# Mutating a nanobody against an SDR family oxidoreductase

How does a binder grip a surface that offers mostly backbone and small side chains? The target, an SDR family oxidoreductase from the Terrabacteria group, presents a strand with backbone groups available for hydrogen bonding, beside a helix rich in alanine, glycine and valine. Charged residues border both. A partner has to cover the nonpolar surface without crowding it or leaving polar groups buried and unpaired.

Target sequence: MRRQWACELGPHGVRVVTLRTGGIPESMPDVTETAPFRQQMTDATLLGRPATLADVGRVAAFVVSDHARTLTSTQVNISCGALVD

Starting nanobody sequence: QVQLQESGGGLVQAGGSLRLSCAASGNVDSINIHGWYRQAPGKERELVASIYSNGRTDYADSVKGRFTISRDNAKNTVYLQMNSLKPEDTAVYYCAAVEIPPRGPGGGEYIVISYWGQGTQVTVSS

The two are predicted to dock like this:
Amino acid sequence: MRRQWACELGPHGVRVVTLRTGGIPESMPDVTETAPFRQQMTDATLLGRPATLADVGRVAAFVVSDHARTLTSTQVNISCGALVD
Amino acid sequence: QVQLQESGGGLVQAGGSLRLSCAASGNVDSINIHGWYRQAPGKERELVASIYSNGRTDYADSVKGRFTISRDNAKNTVYLQMNSLKPEDTAVYYCAAVEIPPRGPGGGEYIVISYWGQGTQVTVSS
């Protein structure tokens, strides 16, 4: 079987990075039944706001750049302080 | 696996325009982010523009107002329209595709997986 290893075709090799986002209220249905959980996610943050899907995307785009080339085999906490590591 | 092929690079005079293309093939439905990155000689590869699955876009400050990223889903192709080019835009431009699958069923943790093209040279002369 021939396959193309897209990560191995790049100049920087393969890095493994996990993003720890904490709760993302934006990803939940915006209905009355989920409102307490969505508020609890927000209240858990130290920054007073949870990560959004846009925030996750922006961090992921940065993580794959050469400016983040030392990040591998690790978790990056972007939970706005909801998770403490 | 995702394969990416860039095209559209070349030599252009300052003030000119180029349109780069990035054709994607393979398991493209899993891609959350397409991006253009560039690397000038002796410098690190930097993010230039990104487009997300929901259609949002982001740009580096140095290219805002001059560059536009767009996507044609029918062709699985992402474009970078580069206007008002400057000599400092000279670089190898790389297309990237990024997926961020959840690490488990509960959410809250995501794995970042990237795929890269081989790059296309853009040279802007004075």

Residues are numbered sequentially along each chain, not by an antibody scheme. All structures and effects here come from computing and comparing predicted complexes, not from measurement.

In the starting model, CDR3 residues G108, Y110 and V112 form backbone hydrogen bonds with target T21, L19 and V17, respectively. Binder I33 and Y52 rest against target G57 in the helix, while binder V98, S114 and W116 gather around target V64. Salt bridges link binder E44, D58 and E109 to target R69, R58 and R20.

Each mutant is built on the template, meaning the best design so far, and compared with it. Mutations are always in the nanobody.

## I100Y

The CDR3 mutation I100Y is predicted to strengthen binding. Isoleucine only grazes target V56 and A60, whereas tyrosine packs against both, and binder R56 gains a contact with target A54. The larger ring probably spans a gap to the helix that isoleucine leaves open. This mutant becomes the template.

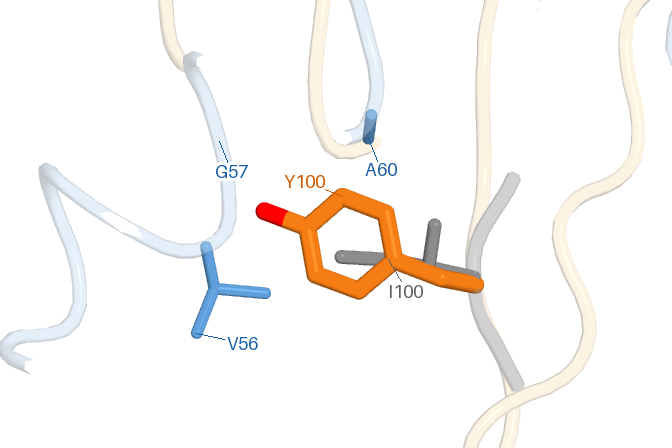
I100Y beside target V56, G57 and A60, with the old side chain in gray, the new one in orange and target residues in blue. These views use one predicted model apiece and draw its polar contacts as dashes; the text counts only contacts that most of the models share.

## R103L + Y110F

With R103L + Y110F, both in CDR3, predicted affinity increases. R103 hydrogen-bonds to target T18; leucine instead nestles among target I24, L53 and V56 and bonds through its backbone to target S27. F110 retains the backbone bond to target L19 and the contact with T21, and adds packing against L19. The pose shifts, bringing binder P105 onto target I24, S27 and M28.

Both new side chains are less polar, which plausibly suits these hydrophobic surroundings, but this comparison cannot divide the credit. Both are carried forward.

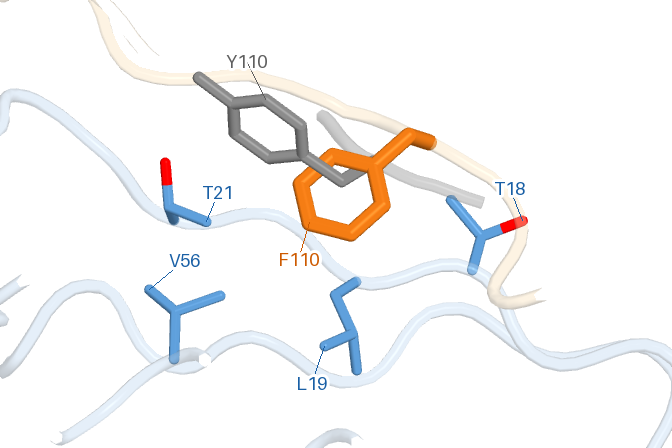
Y110F with target T18, L19, T21 and V56.

## P105Q

P105Q, in CDR3, is predicted to destabilize the complex severely. Proline lies against target S27 and M28 and makes a backbone hydrogen bond with I24. Glutamine loses that bond and hardly reaches the other two residues. Farther along, binder E109 loses its salt bridge to target R20, and binder V112 leaves target A60. The proline ring may both supply packing and hold the loop in shape. The template is unchanged.

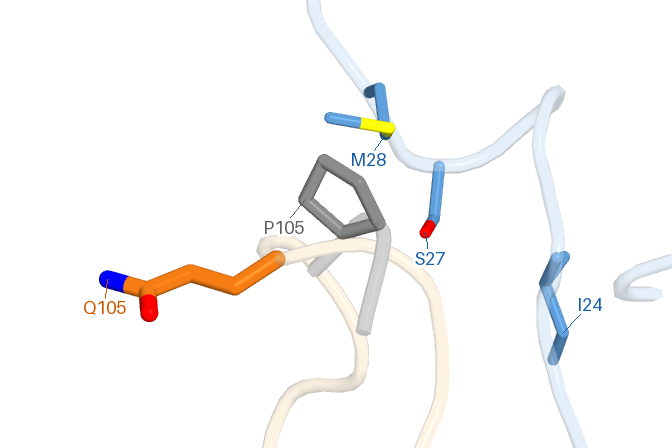
P105Q with target I24, S27 and M28.

## I33T

In CDR1, I33T is predicted to be beneficial. Both side chains touch target G57, so the local contact does not explain the gain. Elsewhere, binder Y52 adds packing with target A54 and R58, and binder N54 hydrogen-bonds to target E26, although framework residues Y37 and E44 lose some packing. Threonine may let CDR2 settle closer to the helix. I33T joins the template.

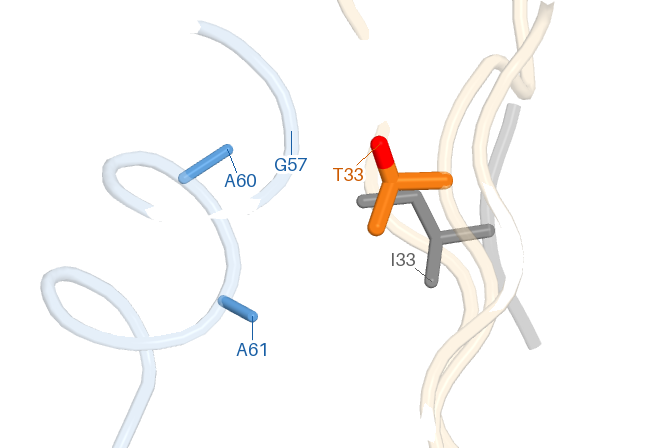
I33T with target G57, A60 and A61.

## P105G

P105G is predicted to weaken binding. Glycine preserves the backbone bond to target I24 but has no side chain to replace proline's contacts with target S27 and M28. A new hydrogen bond from binder E109 to target Q75 does not compensate. Lost packing and a looser loop are likely causes, and keeping the backbone bond may be why glycine costs less than glutamine. Proline stays.

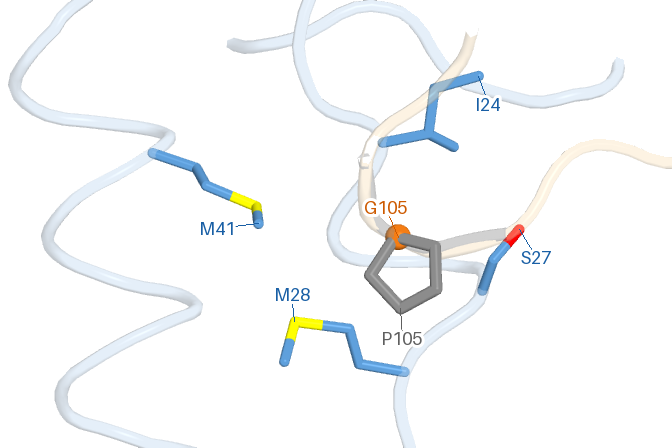
P105G with target I24, S27, M28 and M41.

## Y52G

The CDR2 mutation Y52G is predicted to diminish binding. Tyrosine covers target A54, G57 and R58, while glycine makes no lasting contact. Binder T33 also leaves target G57, and binder N54 loses its bond to target E26, despite some gains in the framework. A helix glycine exposes a flat patch that an aromatic ring seems well shaped to cover, and the template keeps Y52.

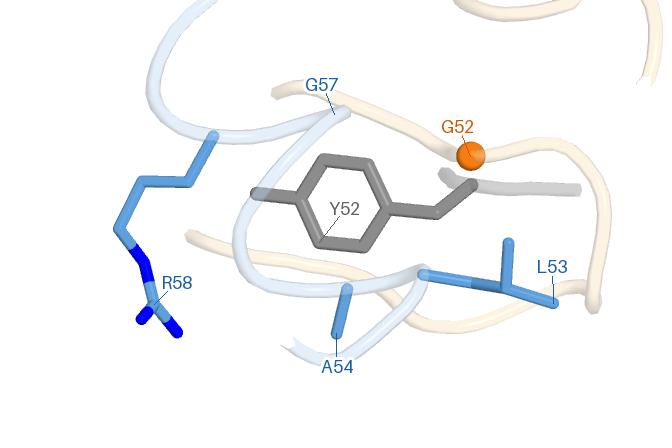
Y52G with target L53, A54, G57 and R58.

## F110Y

When F110Y restores the original tyrosine, predicted affinity decreases sharply. The backbone bond to target L19 survives, but packing against that leucine disappears. Next door, binder E109 loses its salt bridge to target R20 and binder I111 parts from target V16.

This mutant isolates one half of the earlier pair and shows that phenylalanine matters in the current template, where it remains. The only difference is a hydroxyl, which may be hard to accommodate near the target's leucine and so disturb the adjoining residues.

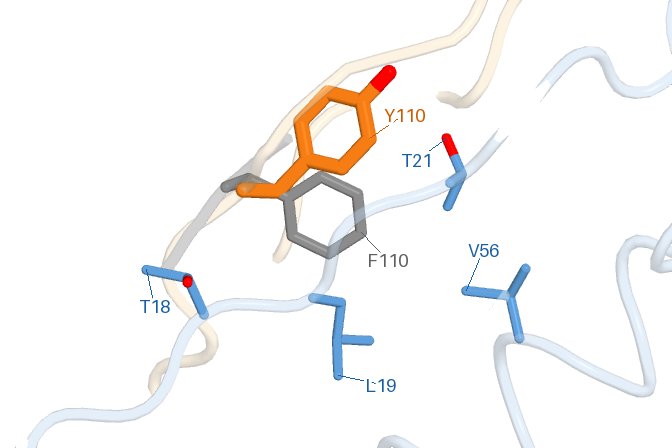
F110Y with target T18, L19, T21 and V56.

## Y52D + G107K

Together, Y52D + G107K are predicted to be strongly deleterious. Aspartate only brushes target A54, giving up tyrosine's broad contact with the helix. In CDR3, G107 lightly touches target T21, G22 and I24, but lysine finds no stable partner. The pose shifts, and binder T33 and N54 lose contacts as they do in Y52G. Removing the ring probably contributes, though the effects of the two new charges cannot be separated. Neither mutation is kept.

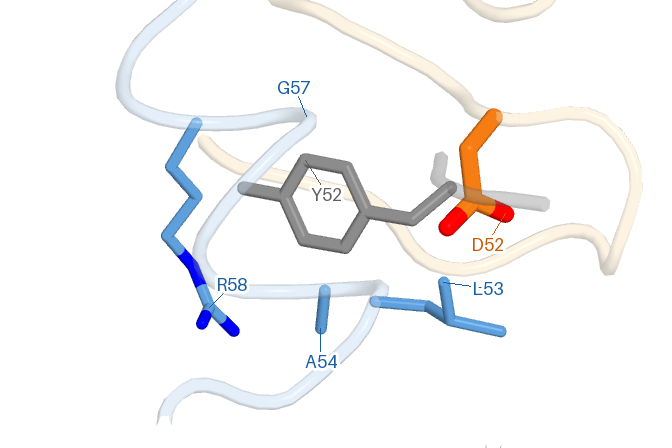
Y52D with target L53, A54, G57 and R58.

## R56N

R56N, in CDR2, is predicted to be neutral. Asparagine contacts target A54 just as arginine does, suggesting that this position needs neither a long side chain nor a positive charge. With no clear gain, the template retains arginine.

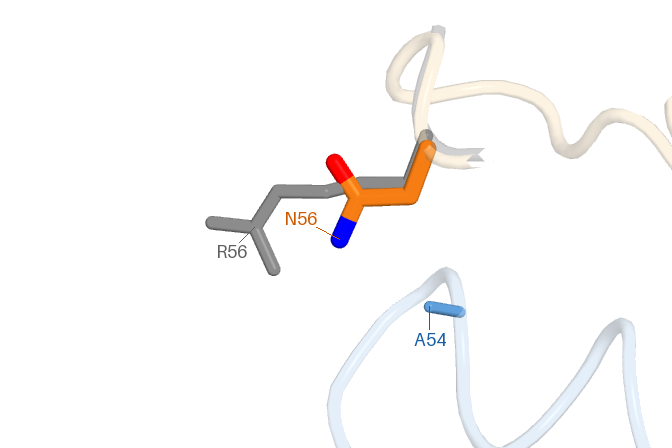
R56N with target A54.

## T33K

T33K is predicted to weaken binding drastically. Threonine sits against target G57, but the lysine mutant cannot be placed reliably on the target, so its contacts are unknown. A reasonable inference is that a long, charged side chain has neither room nor enough water so close to the helix. T33 is retained.

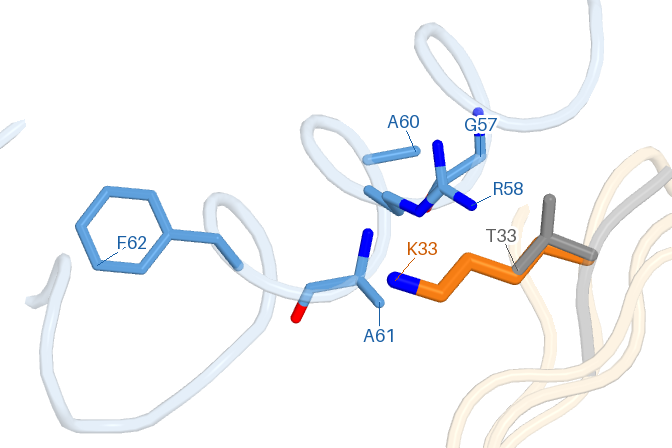
T33K laid onto the template's pose, with target G57, R58, A60, A61 and F62.

## Y100H

Y100H is predicted to destabilize the complex. Histidine fails to sustain tyrosine's packing against target V56 and A60, although binder V112 picks up target V63. Aromatic character alone appears insufficient: the smaller, more polar ring is probably a poorer match for this nonpolar patch. The mutant is set aside.

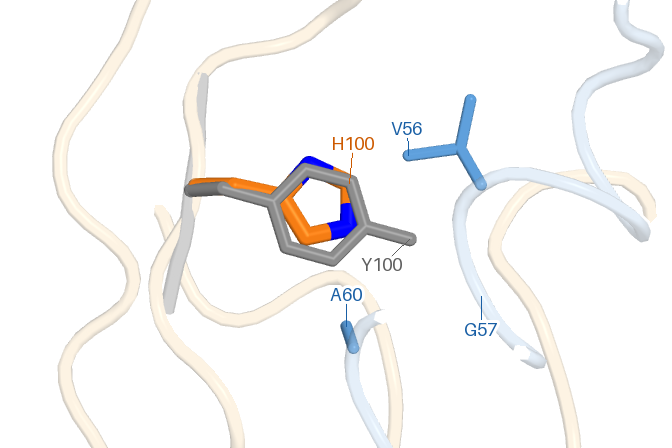
Y100H with target V56, G57 and A60.

## L103P

With L103P, predicted affinity decreases. Proline keeps the backbone bond to target S27 and the contacts with L53 and V56, but no longer reaches target I24. New hydrogen bonds form elsewhere in CDR3, while binder E109 loses its salt bridge and binder I111 loses target V16. Leucine, which stays, probably fills the hydrophobic cluster better, and proline may also reshape the loop.

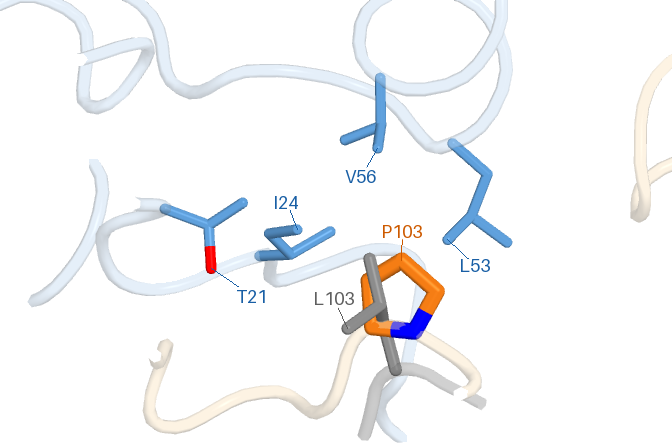
L103P with target T21, I24, L53 and V56.

## T33V + G108K

The pair T33V + G108K is predicted to diminish binding greatly. The mutated residues' own contacts do not show why: valine still meets target G57, and lysine keeps the backbone bonding to target T21. The losses lie in CDR2, where Y52 leaves target A54 and N54 leaves target E26 and L53. This undoes some of what accompanies I33T, hinting at a role for threonine's hydroxyl, but either mutation could be responsible. Both are discarded.

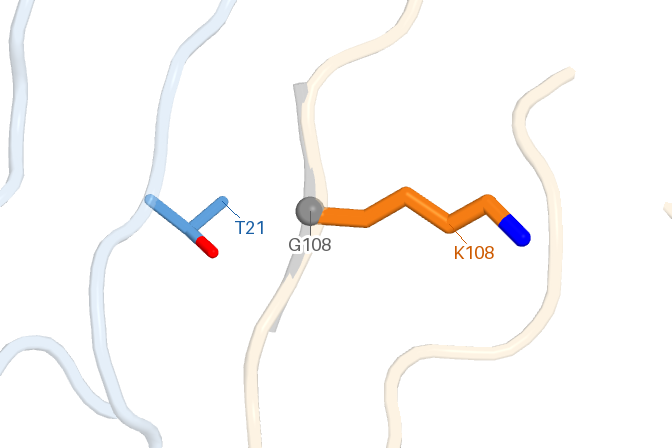
G108K with target T21.

## G108L

G108L is predicted to be highly deleterious. Backbone bonding to target T21 again persists. Binder T33 loses target G57 and binder E44 its bond to target H67, but other contacts appear, including binder P105 with target M41, so contacts give no clear explanation. Glycine may allow a backbone shape or close approach that larger residues resist, which would also fit the mutant containing G108K. The template keeps glycine.

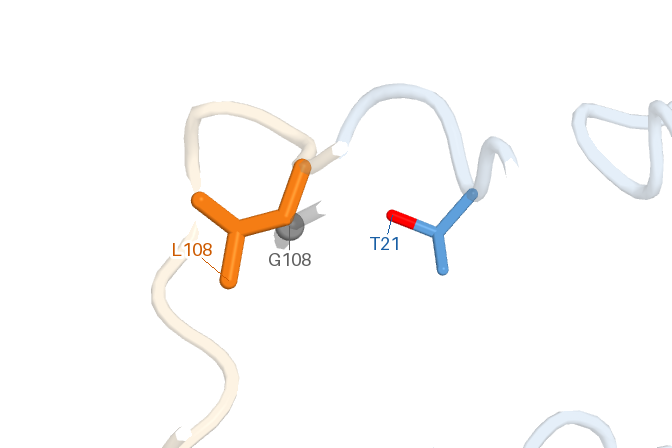
G108L with target T21.

## D58Q + G106L

Combining D58Q + G106L is predicted to weaken binding. In CDR2, glutamine replaces the salt bridge to target R58 with a hydrogen bond and packing. In CDR3, glycine skims target G22 and G23, and leucine adds only glancing contacts with target F37 and M41. The cost could come from losing the charge pair, from leaving a leucine poorly buried, or from both. Neither change is adopted.

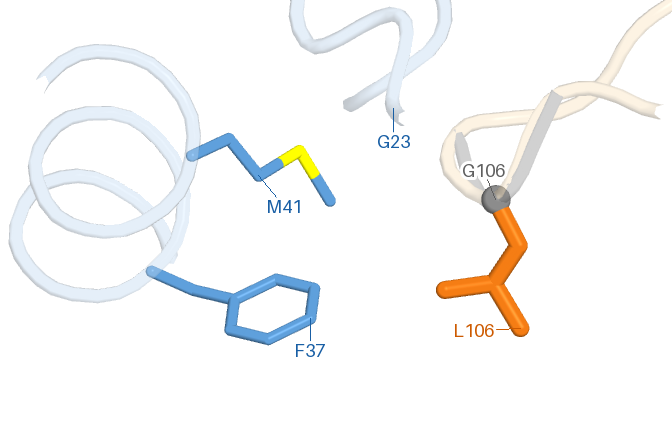
G106L with target G23, F37 and M41.

## V98Q + V112Y

The CDR3 mutations V98Q + V112Y are predicted to destabilize the complex profoundly. In the template, V98 touches target V64, while V112 pairs with the backbone of target V17 and fits against L19 and A60. The mutant yields no trustworthy pose. Glutamine may be too polar for its site, or tyrosine too bulky for the space between strand and helix, but neither is tested alone. Both valines remain.

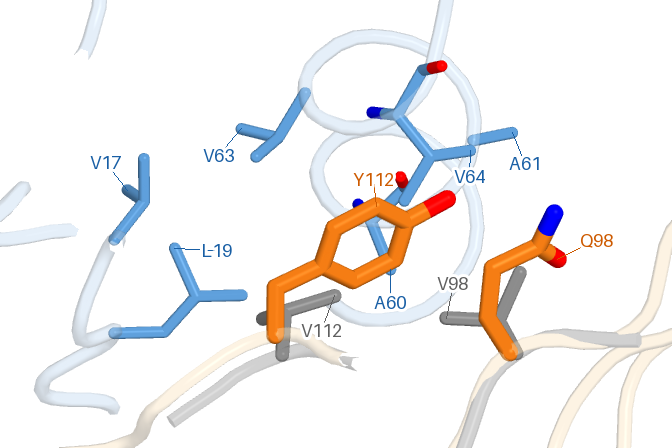
V98Q + V112Y laid onto the template's pose, with target V17, L19, A60, A61, V63 and V64.

## Y100G

For Y100G, predicted affinity decreases. Removing the ring abolishes this position's packing with target V56 and A60. Binder F110 trades target T21 for V56, and binder V112 gains target V63, without making up the loss. Like isoleucine and histidine, glycine suggests that this position needs tyrosine's reach and broad surface. Y100 is kept.

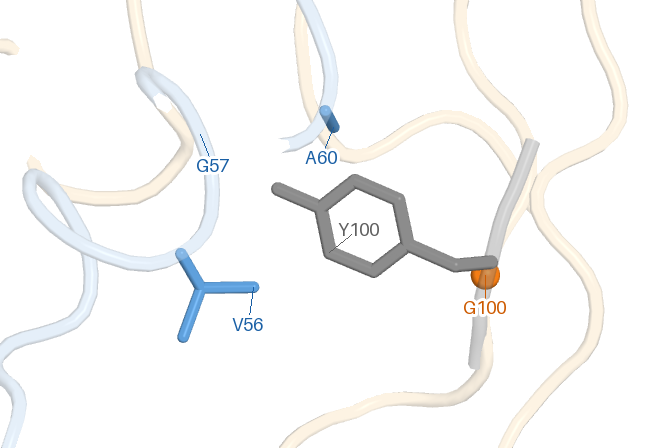
Y100G with target V56, G57 and A60.

## The resulting design

The best design carries I33T + I100Y + R103L + Y110F. It is predicted to bind far more strongly than the starting nanobody, and its interface is modelled with confidence.

Final sequence: QVQLQESGGGLVQAGGSLRLSCAASGNVDSINTHGWYRQAPGKERELVASIYSNGRTDYADSVKGRFTISRDNAKNTVYLQMNSLKPEDTAVYYCAAVEYPPLGPGGGEFIVISYWGQGTQVTVSS

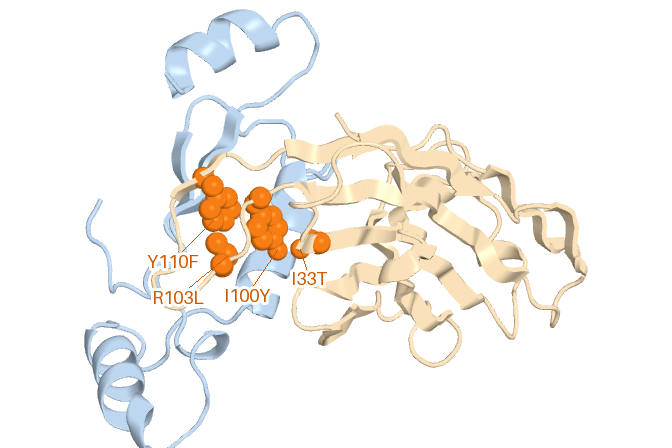
The whole final complex, with the target in pale blue, the nanobody in pale orange and side chains that differ from the start as orange spheres.

## What this target wants from a binder

The predictions favor a CDR3 that pairs with the target backbone at V17, L19 and T21 while covering the nearby nonpolar surface. The preferred binder residues are tyrosine at 100 against target V56 and A60, leucine at 103 among target I24, L53 and V56, proline at 105 against target S27 and M28, and phenylalanine at 110 on target L19. Glycine is favored at binder position 108. The valines at 98 and 112 also appear worth preserving, although they are tested only together.

Along the helix, the models favor a compact threonine at binder position 33 and an aromatic ring at 52, both over target G57. The best design retains salt bridges from binder E44, D58 and E109 to the target's arginines, though their individual value is not isolated. Binder position 56 accepts arginine or asparagine.

The predictions disfavor a lysine at binder position 33, bulk at 108, a hydroxyl on the ring at 110, and loss of the packing supplied by 52, 100, 103 or 105. Extra hydrogen bonds elsewhere do not rescue these mutants: the models favor a close nonpolar fit around intact backbone pairing.